Sequence changes in a minibinder against norbelladine 4'-O-methyltransferase

The target is norbelladine 4'-O-methyltransferase from Narcissus pseudonarcissus.

Target sequence: MGASQDDYSLVHKNILHSEDLLKYILETSAYPREHEQLKGLREVTEKHEWSSALVPADEGLFLSMLLKLMNAKRTIEIGVYTGYSLLTTALALPEDGKITAIDVNKSFFEIGLPFIQKAGVEHKINFIESEALPVLDQMLQEMKEEDLYDYAFVDADKSNYANYHERLVKLVRIGGAILYDNTLWYGSVAYPEYPGLYPEDEVDRLSFRNLNTFLAADPRVEISQVSIGDGVTICRRLY

Starting binder sequence: VPPKPDTVPVLRRSGRTVFRPASELVLIDEKPAPGSRYRKVRDDAGEEMLVQLTPRGRLPENLR

Folding the sequences together gives this model.
């Protein structure tokens, strides 16, 4: 159940405390070379009620760069929304690349779908309209070692990230990457208490504080929390 | 030191987040600039500052 339209406005994911600096980054390094269909998808999404869920273009470039540097071919995405990060990934993968994309709400994906089709990359995407845990459990049951994924990107229901981690650490190959979006939660994670949040945002703040502590201590991965967008934690699987 | 529950996070010109009593702040913009994470407020001394929106882009629950 959504809040009233007066409660939602366009906001960009960022933790920079300078709107001029964010504008500089976006206008110099992200927007000028942004793929035409990524631009169109972003602009249509920015008009939506839930535009705050949009992955910002500078974060999108970071994801694209990481995928290319690691030569990723097979990926998982949990949480798709209108598909900005999904299209970013599809453009970054080789022609025979494959993405398993999971979201409970196909109607948002259908907003981005025309842009994905015009970009010529729909053949890389297997979209599954489902809650993610049953899909991940089925994948584990059926997975052979040669079918492990290179990379996973998680941008969904925050309180489930730890549950996703327990599956993804087995589905992503040794040396592969698992990325969690929003892990700085607009800076609120730095505080034991953070007044002014609505209950759902406070639940997510606490979930991120717990996740961040857990990931930092998980011997199965090494991590780097990157201060881009609203924080992206990269977990590299060690065993 | 933990912030008190009747405060909201504001951004100072230095870029530092501090917590100010919500009762001391009055909104002075009609709506946020598109893409902004902040709303403009003024305190009792007339100083303008920026209050941080919640993660989902809303005004803090305790600010009116």
């Amino acid at each position: 159940m959504g809040a009233s339209q007066d409660d939602y406005s366009l906001v960009h994911k960022n933790i920079l405390h300078s709107e001029d600096l964010l504008k500089y980054i976006l206008e110099t390094s992200a927007y000028p070379r942004e793929h035409e269909q990524l631009k169109g998808l972003r602009e249509v999404t920015e008009k939506h009620e839930w535009s705050s869920a949009l992955v910002p273009a500078d974060e999108g470039l970071f994801l694209s760069m990481l995928l290319k540097l690691m030569n990723a071919k097979r990926t998982i995405e949990i949480g798709v929304y209108t598909g900005y990060s999904l299209l970013t990934t599809a453009l970054a993968l080789p022609e025979d690349g494959k993405i398993t994309a999971i979201d409970v709400n196909k109607s948002f994906f259908e907003i981005g779908l025309p842009f994905i089709q015009k970009a010529g990359v729909e053949h890389k995407i297997n979209f599954i309209e489902s809650e993610a845990l049953p899909v991940l459990d089925q994948m584990l049951q059926e997975m052979k070692e040669e079918d492990l994924y290179d990379y996973a990107f998680v941008d969904a229901d925050k309180s489930n990230y730890a549950n996703y981690h327990e599956r993804l650490v087995k589905l992503v190959r040794i040396g592969g990457a698992i990325l969690y979006d929003n892990t700085l939660w607009y800076g609120s994670v730095a505080y034991p208490e953070y007044p002014g949040l609505y209950p759902e945002d406070e639940v997510d703040r606490l979930s991120f504080r717990n996740l961040n502590t857990f990931l930092a201590a998980d011997p199965r991965v090494e991590i780097s929390q990157v201060s881009i967008g609203d924080g992206v934690t990269i977990c590299r699987r060690l065993y | 030191v933990p912030p008190k529950p009747d405060t909201v996070p504001v951004l100072r010109r230095s870029g530092r987040t501090v917590f100010r009593p919500a009762s001391e702040l009055v909104l002075i913009d009609e709506k946020p600039a598109p893409g902004s994470r902040y709303r403009k407020v003024r305190d009792d001394a007339g100083e303008e500052m920026l209050v941080q929106l919640t993660p989902r882009g809303r005004l803090p629950e305790n600010l009116r």

All complexes described here are computed models, and each binding outcome is predicted from them rather than measured.

The first mutant, R56N, comes out behind the starting design in the prediction. Binder Arg56 lies in a loop and forms salt bridges with Asp201 and Asp204 on a target helix. Asparagine is shorter and uncharged, so loss of this charge pairing is the likely cause, although the mutant cannot be placed reliably on the target. The starting design remains the parent sequence, meaning the best design so far, from which each mutant is made and against which it is judged.

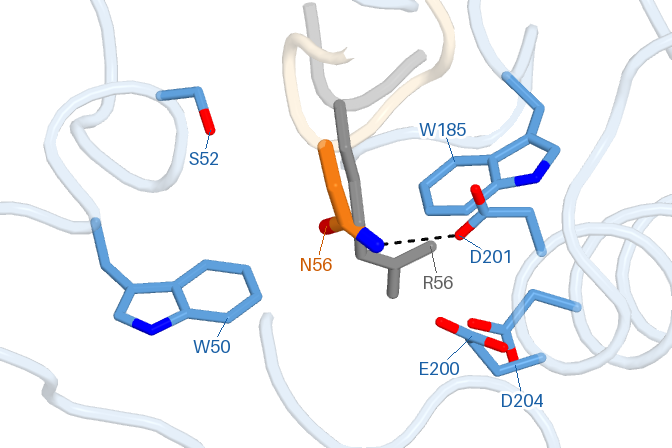
Binder change R56N near target Trp185, Glu200, Asp201 and Asp204, with the old side chain in gray, the new one in orange and target residues in blue. Here and below, any dashes link polar atoms that lie close in one sampled model; some don't hold up in repeat predictions, and the text doesn't count them.

With L53K+P55V, predicted affinity falls sharply, and both changes are discarded. In the parent sequence, loop residue Leu53 only grazes target Val11, whereas Pro55 nestles against target Trp185, Tyr186, Leu197 and Asp201. The mutant has no dependable bound model. Valine may fit this largely hydrophobic patch less well and loosen the backbone next to binder Arg56, but the new lysine could also be responsible.

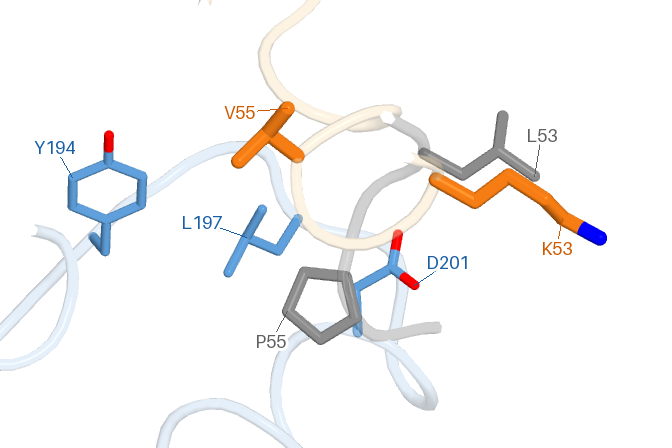
Binder changes L53K+P55V with target Tyr194, Leu197 and Asp201, the old binder superimposed on the new pose.

P2K+K4W+E61Q leaves predicted affinity about where it was and is not kept. Binder position 2 exchanges a marginal contact with target Glu193 for one with Glu202, and Trp4 finds no lasting partner where lysine had brushed target Pro195. Binder Gln61 retains the glutamate's main-chain hydrogen bond to target Gly196 and its contact with Tyr198, adding a hydrogen bond to the backbone of Leu197. The binder also shifts, and its Ser36 loses a hydrogen bond to target Glu19, so gains and losses may cancel.

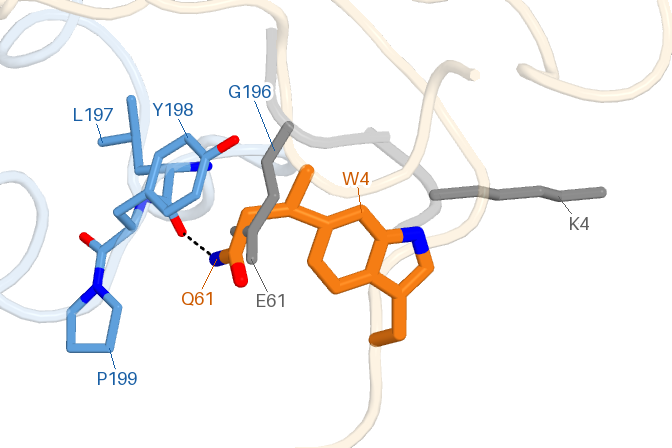
Binder changes K4W+E61Q, shown with target Gly196, Leu197, Tyr198 and Pro199.

The mutant E61A+N62A comes out level with the parent sequence in the prediction, and the parent stays. In the binder's C-terminal loop, Ala61 still rests against target Tyr198 but lacks the backbone bond to Gly196, while Ala62 gives up a faint contact with the same glycine. The binder repositions, and its Lys4 gains a salt bridge with target Glu193, which may compensate. Neither original side chain appears essential.

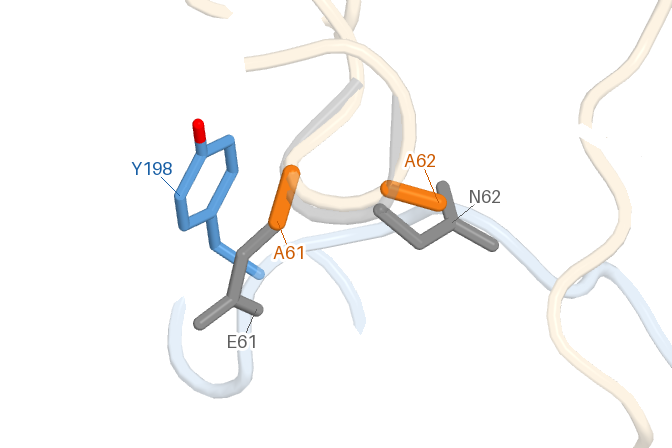
Binder changes E61A+N62A beside target Tyr198, with the old binder overlaid on the new pose.

Predicted affinity falls for S36W+N62T, which is set aside. Binder loop residue Ser36 had hydrogen-bonded to target Glu19, while Asn62 hardly reached target Gly196. A bulky tryptophan may be difficult to accommodate in place of serine, but the mutant's placement is uncertain and the two changes cannot be separated.

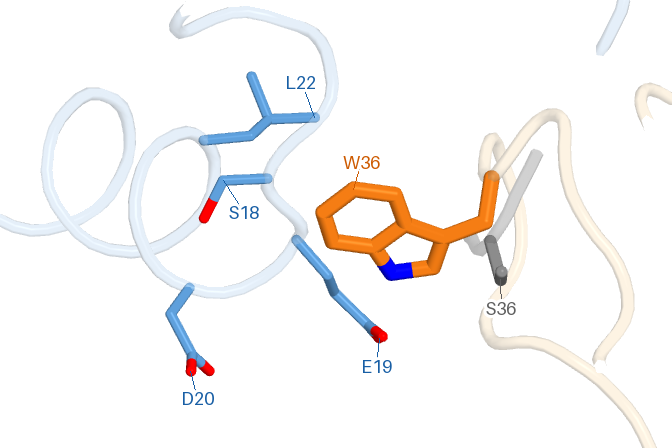
Binder change S36W next to target Ser18, Glu19, Asp20 and Leu22.

P5F+P32N comes out slightly ahead in the prediction and becomes the parent sequence. The binder's loop prolines at 5 and 32 made only glancing contact with target Pro195 and Ser9, respectively, and neither replacement engages the target consistently. Binder Pro3 also loses its contact with target Pro195. The contacts do not explain this small gain.

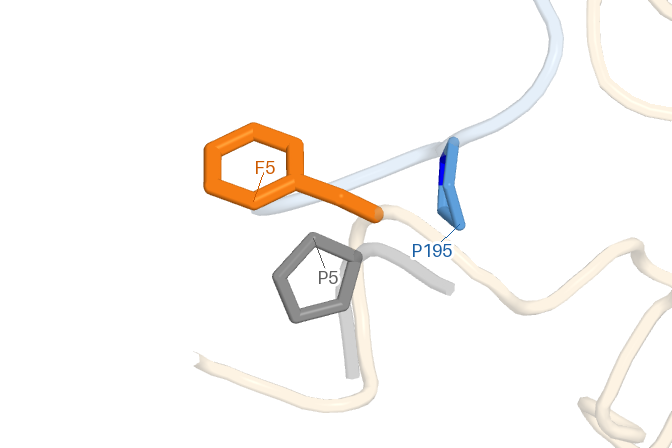
Binder change P5F, shown with target Pro195.

On this new parent sequence, R56I causes a large fall in predicted affinity and is rejected. The arginine had lain against target Glu200 while pairing with Asp201 and Asp204. No trustworthy complex emerges for the mutant. Isoleucine offers neither a charge nor a side-chain hydrogen bond, which probably makes it a poor neighbor for these acidic residues.

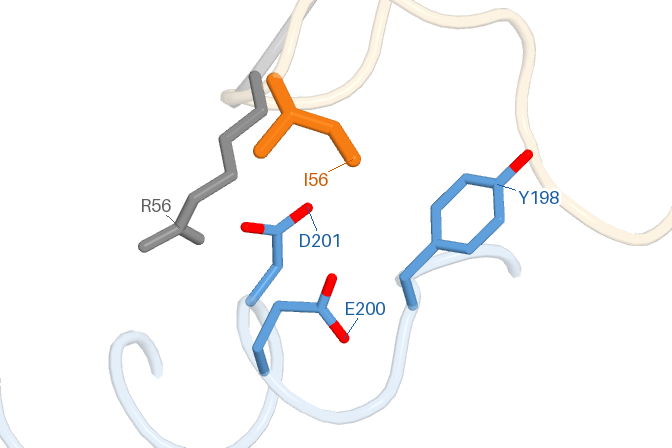
Binder change R56I with target Tyr198, Glu200 and Asp201, the old binder aligned to the new pose.

Predicted affinity rises slightly with P2S+F5R+P9R, and all three changes are carried forward. Binder Ser2 touches target Glu193 and hydrogen-bonds to its backbone, where proline had no stable contact, and Arg5 just reaches target Pro195. On the binder's first strand, position 9 trades proline's packing against target Tyr194 for an arginine hydrogen bond to His17. In the shifted pose, binder Pro3 meets target Tyr191 and Pro195, while binder Pro60 leaves target Gly196. The new hydrogen bonds plausibly help, but no single change can be credited.

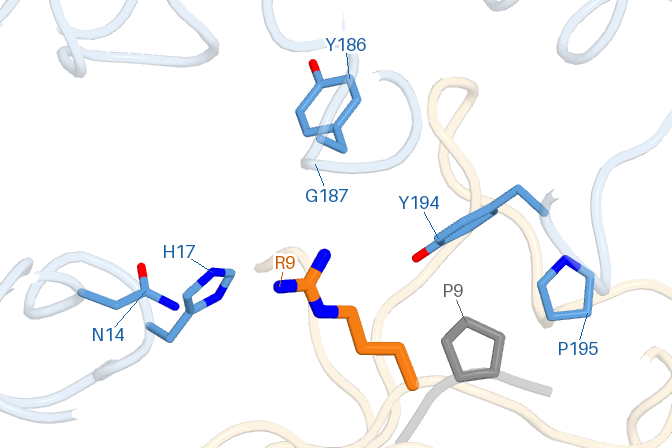
Binder change P9R among target Asn14, His17, Tyr186, Gly187, Tyr194 and Pro195.

P3A+T7E comes out slightly behind in the prediction and is dropped. Binder Ala3 keeps the proline's contact with target Pro195 but not with Tyr191, and neighboring Ser2 lets go of target Glu193. On the first strand, binder Glu7 skims target Pro195 much as threonine did. The proline ring may help seat the binder's N-terminus, though a cost from the added negative charge cannot be excluded.

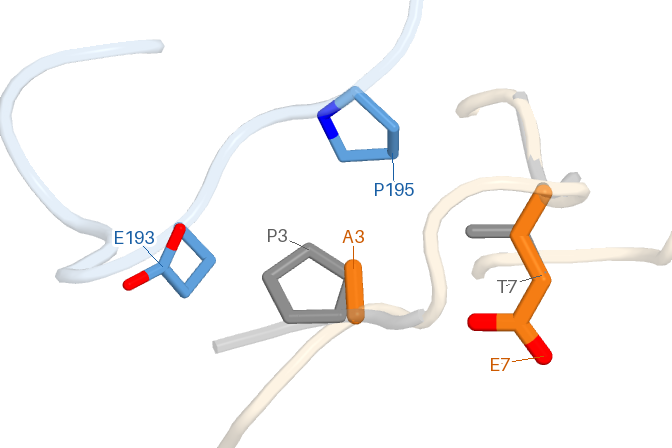
Binder changes P3A+T7E with target Glu193 and Pro195, the old binder superimposed on the new pose.

E61A alone comes out ahead in the prediction and enters the parent sequence. Binder Ala61 preserves both the main-chain hydrogen bond with target Gly196 and the packing against Tyr198, so neither requires a carboxylate. Removing a negative charge near an acidic stretch of the target may relieve repulsion. The earlier mutants that neutralized this position showed no gain, but they carried other changes on a different parent and shifted the pose, so the benefit may depend on context.

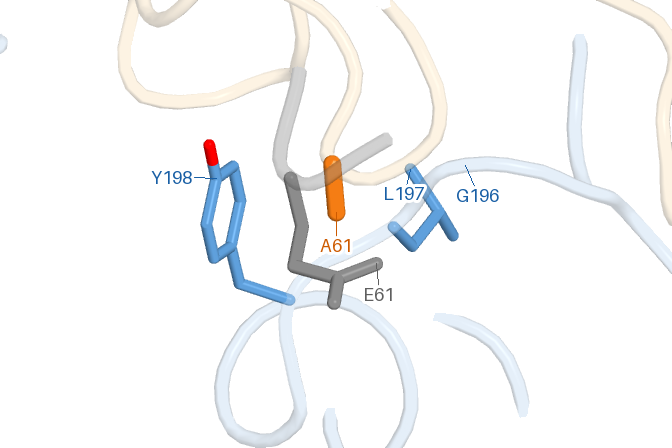
Binder change E61A beside target Gly196, Leu197 and Tyr198.

For R9I+R42Y+A61F, predicted affinity falls steeply, and the parent sequence stands. Binder Ile9 lies against target Tyr191 and Tyr194 instead of bonding to His17, while position 42, on the fourth strand, has no persistent target contact before or after. Binder Phe61 keeps the backbone bond and spreads across target Gly196, Leu197 and Tyr198. The binder moves, separating its Ser2 from target Glu193 and its Pro3 from target Tyr191. Which change is costly is unresolved, but added hydrophobic contact does not ensure a better prediction.

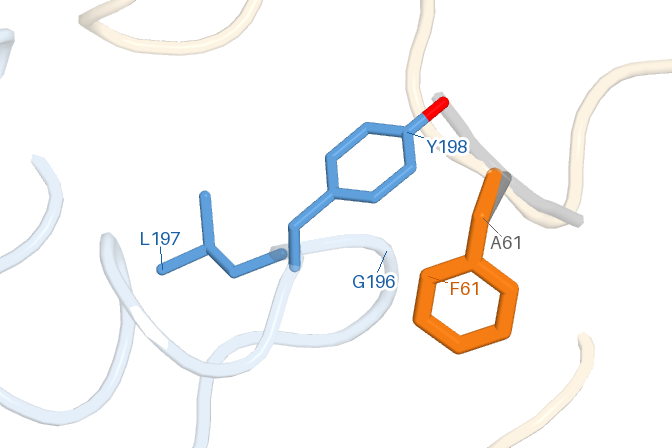
Binder change A61F with target Gly196, Leu197 and Tyr198, the old binder overlaid on the new pose.

The prediction puts K4R+N32P behind the parent sequence, so it is not adopted. Binder Arg4, like the lysine, scarcely reaches target Pro195. The restored Pro32 gains a contact with target Tyr8 that asparagine lacked, and binder Lys31 forms a salt bridge with target Asp6. These apparently favorable additions leave the decline unexplained.

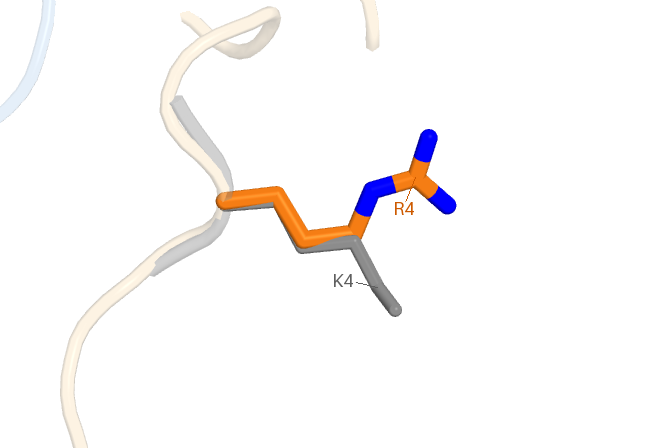
Binder change K4R, with no target residue near enough to be drawn.

By itself, N32P leaves predicted affinity essentially unchanged and is not retained. Here neither residue at binder position 32 holds a contact with the target, and interactions elsewhere are both gained and lost. The preceding decline therefore seems to come from K4R or from the combination. The result also suggests that Asn32 contributes little in this background.

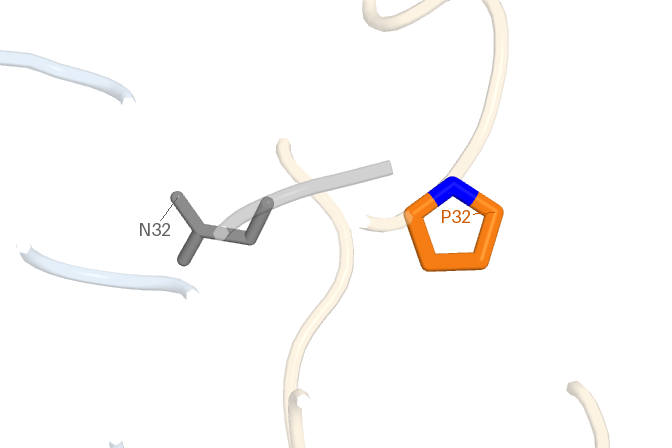
Binder change N32P, with the old binder aligned to the new pose and no target residue within drawing range.

T7E+R13A+K40R roughly ties with the parent sequence in the prediction and does not replace it. Binder position 7 remains at the fringe of target Pro195, and positions 13 and 40, in a loop and the fourth strand, have no regular partner in either form. Salt bridges appear from binder Arg5 to target Glu193 and from binder Arg12 to target Asp6, while binder Phe19 loses target Pro195. The changed positions seem tolerant, which points tentatively to P3A as the cost in P3A+T7E.

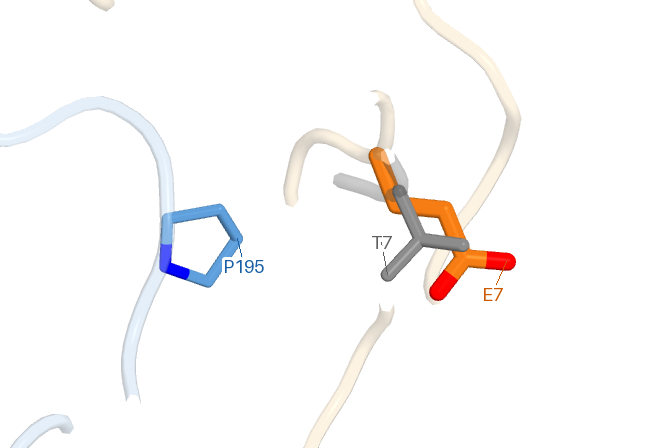
Binder change T7E, shown with target Pro195.

When R56N is made on the current parent sequence, predicted affinity falls again, and arginine is kept. This time the model shows binder Asn56 touching and hydrogen-bonding to target Asp201, without the salt bridges to Asp201 and Asp204 or the contact with Glu200. A neutral polar group appears to replace only part of what arginine provides, which may be why asparagine costs less than isoleucine did.

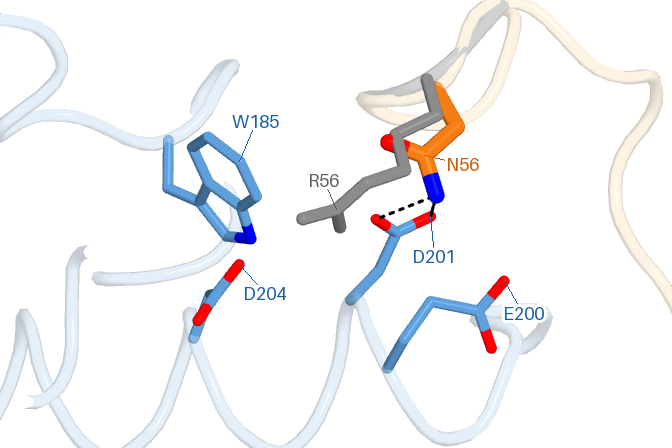
Binder change R56N with target Trp185, Glu200, Asp201 and Asp204.

T7E+R13A makes no appreciable difference to predicted affinity and is left out. Binder Glu7 again only brushes target Pro195. Unlike the arginine, binder Ala13 uses its backbone to hydrogen-bond with target Ser4 and Asp6, but binder Leu11, Phe19 and Ser36 lose their respective interactions with target His17, Pro195 and Glu19. The new bonds near the target's N-terminus may be worth little, or may simply offset those losses.

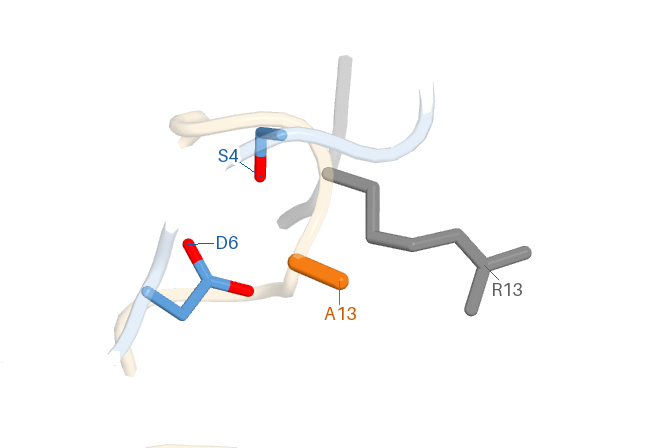
Binder change R13A beside target Ser4 and Asp6.

Y38N+R56A comes out far behind in the prediction and is discarded. Binder Tyr38, on the fourth strand, had hydrogen-bonded to target His17 and leaned on Glu19, while Arg56 paired with target Asp201 and Asp204. The mutant yields no reliable binding arrangement, plausibly because two anchors are removed together. The other substitutions at 56 implicate the arginine, but the tyrosine's share is unknown.

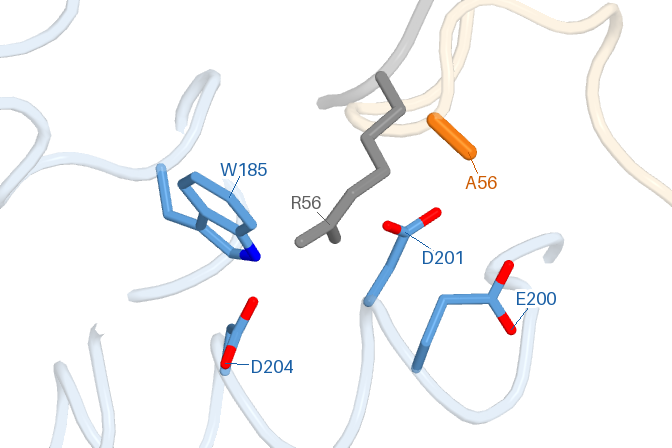
Binder change R56A among target Trp185, Glu200, Asp201 and Asp204.

With S36R, predicted affinity holds about steady, and the parent sequence is retained. Binder Arg36 contacts target Tyr8 in place of the serine's hydrogen bond to Glu19, and binder Tyr38 also loses touch with that glutamate. The serine's bond thus looks dispensable or replaceable. The fall with S36W+N62T more likely reflects tryptophan's rigid bulk or the change at 62 than the loss of this bond alone.

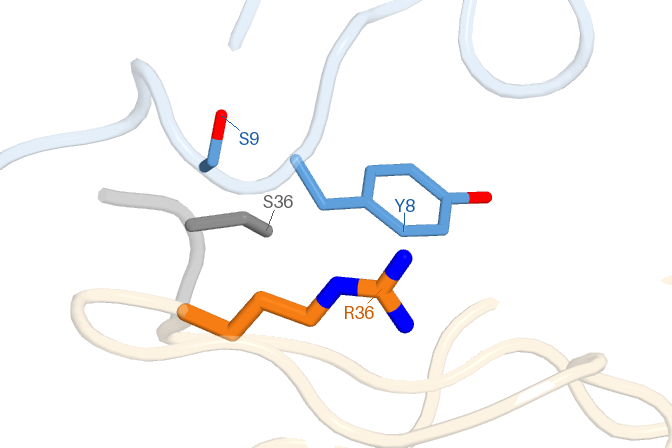
Binder change S36R with target Tyr8 and Ser9, the old binder superimposed on the new pose.

The best design overall is the parent sequence established by E61A. It carries P2S+P5R+P9R+P32N+E61A relative to the starting design and comes out far ahead of it in the prediction, with moderate confidence in the modeled interface.

Final binder sequence: VSPKRDTVRVLRRSGRTVFRPASELVLIDEKNAPGSRYRKVRDDAGEEMLVQLTPRGRLPANLR

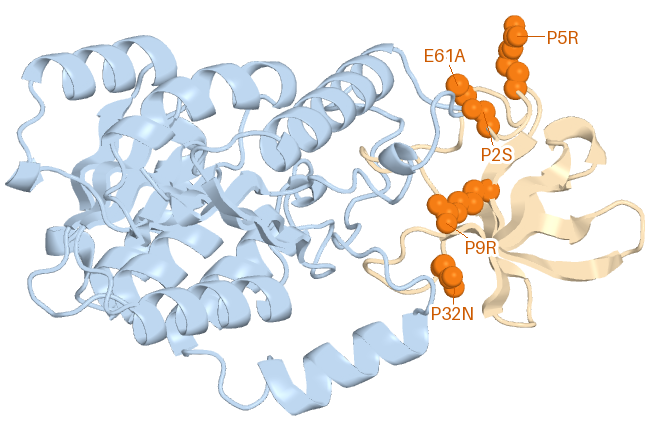
The whole final complex, with the target in pale blue, the binder in pale orange and side chains that differ from the start as orange spheres.

The predictions favor a binder that grips the target between Trp185 and Asp204. The clearest preference is for a long, positively charged side chain at binder position 56, where arginine pairs with target Asp201 and Asp204. Beside it, binder Pro55 supplies a compact ring against target Trp185, Tyr186 and Leu197, and binder Arg58 pairs with target Glu200. Binder Thr54 and the backbone of Leu59 engage target Tyr198, although positions 54, 58 and 59 are untested. At binder position 61, a small neutral residue is favored, with the backbone bonding to target Gly196.

Supporting contacts, whose individual value is less certain, come from binder Pro3 and Phe19, which set rings against target Tyr191 and Pro195, and from binder Ser2, which bonds to the backbone of target Glu193. Binder Arg9 and Tyr38 offer hydrogen bonds to target His17, while positions 7, 13, 32, 36 and 40 tolerate at least some substitution. The predictions argue against uncharged residues at 56 and, less conclusively, against replacing Pro3, Tyr38 or Pro55 or placing large aromatics at 36 or 61. Extra contacts with the target's first few residues bring no consistent predicted benefit.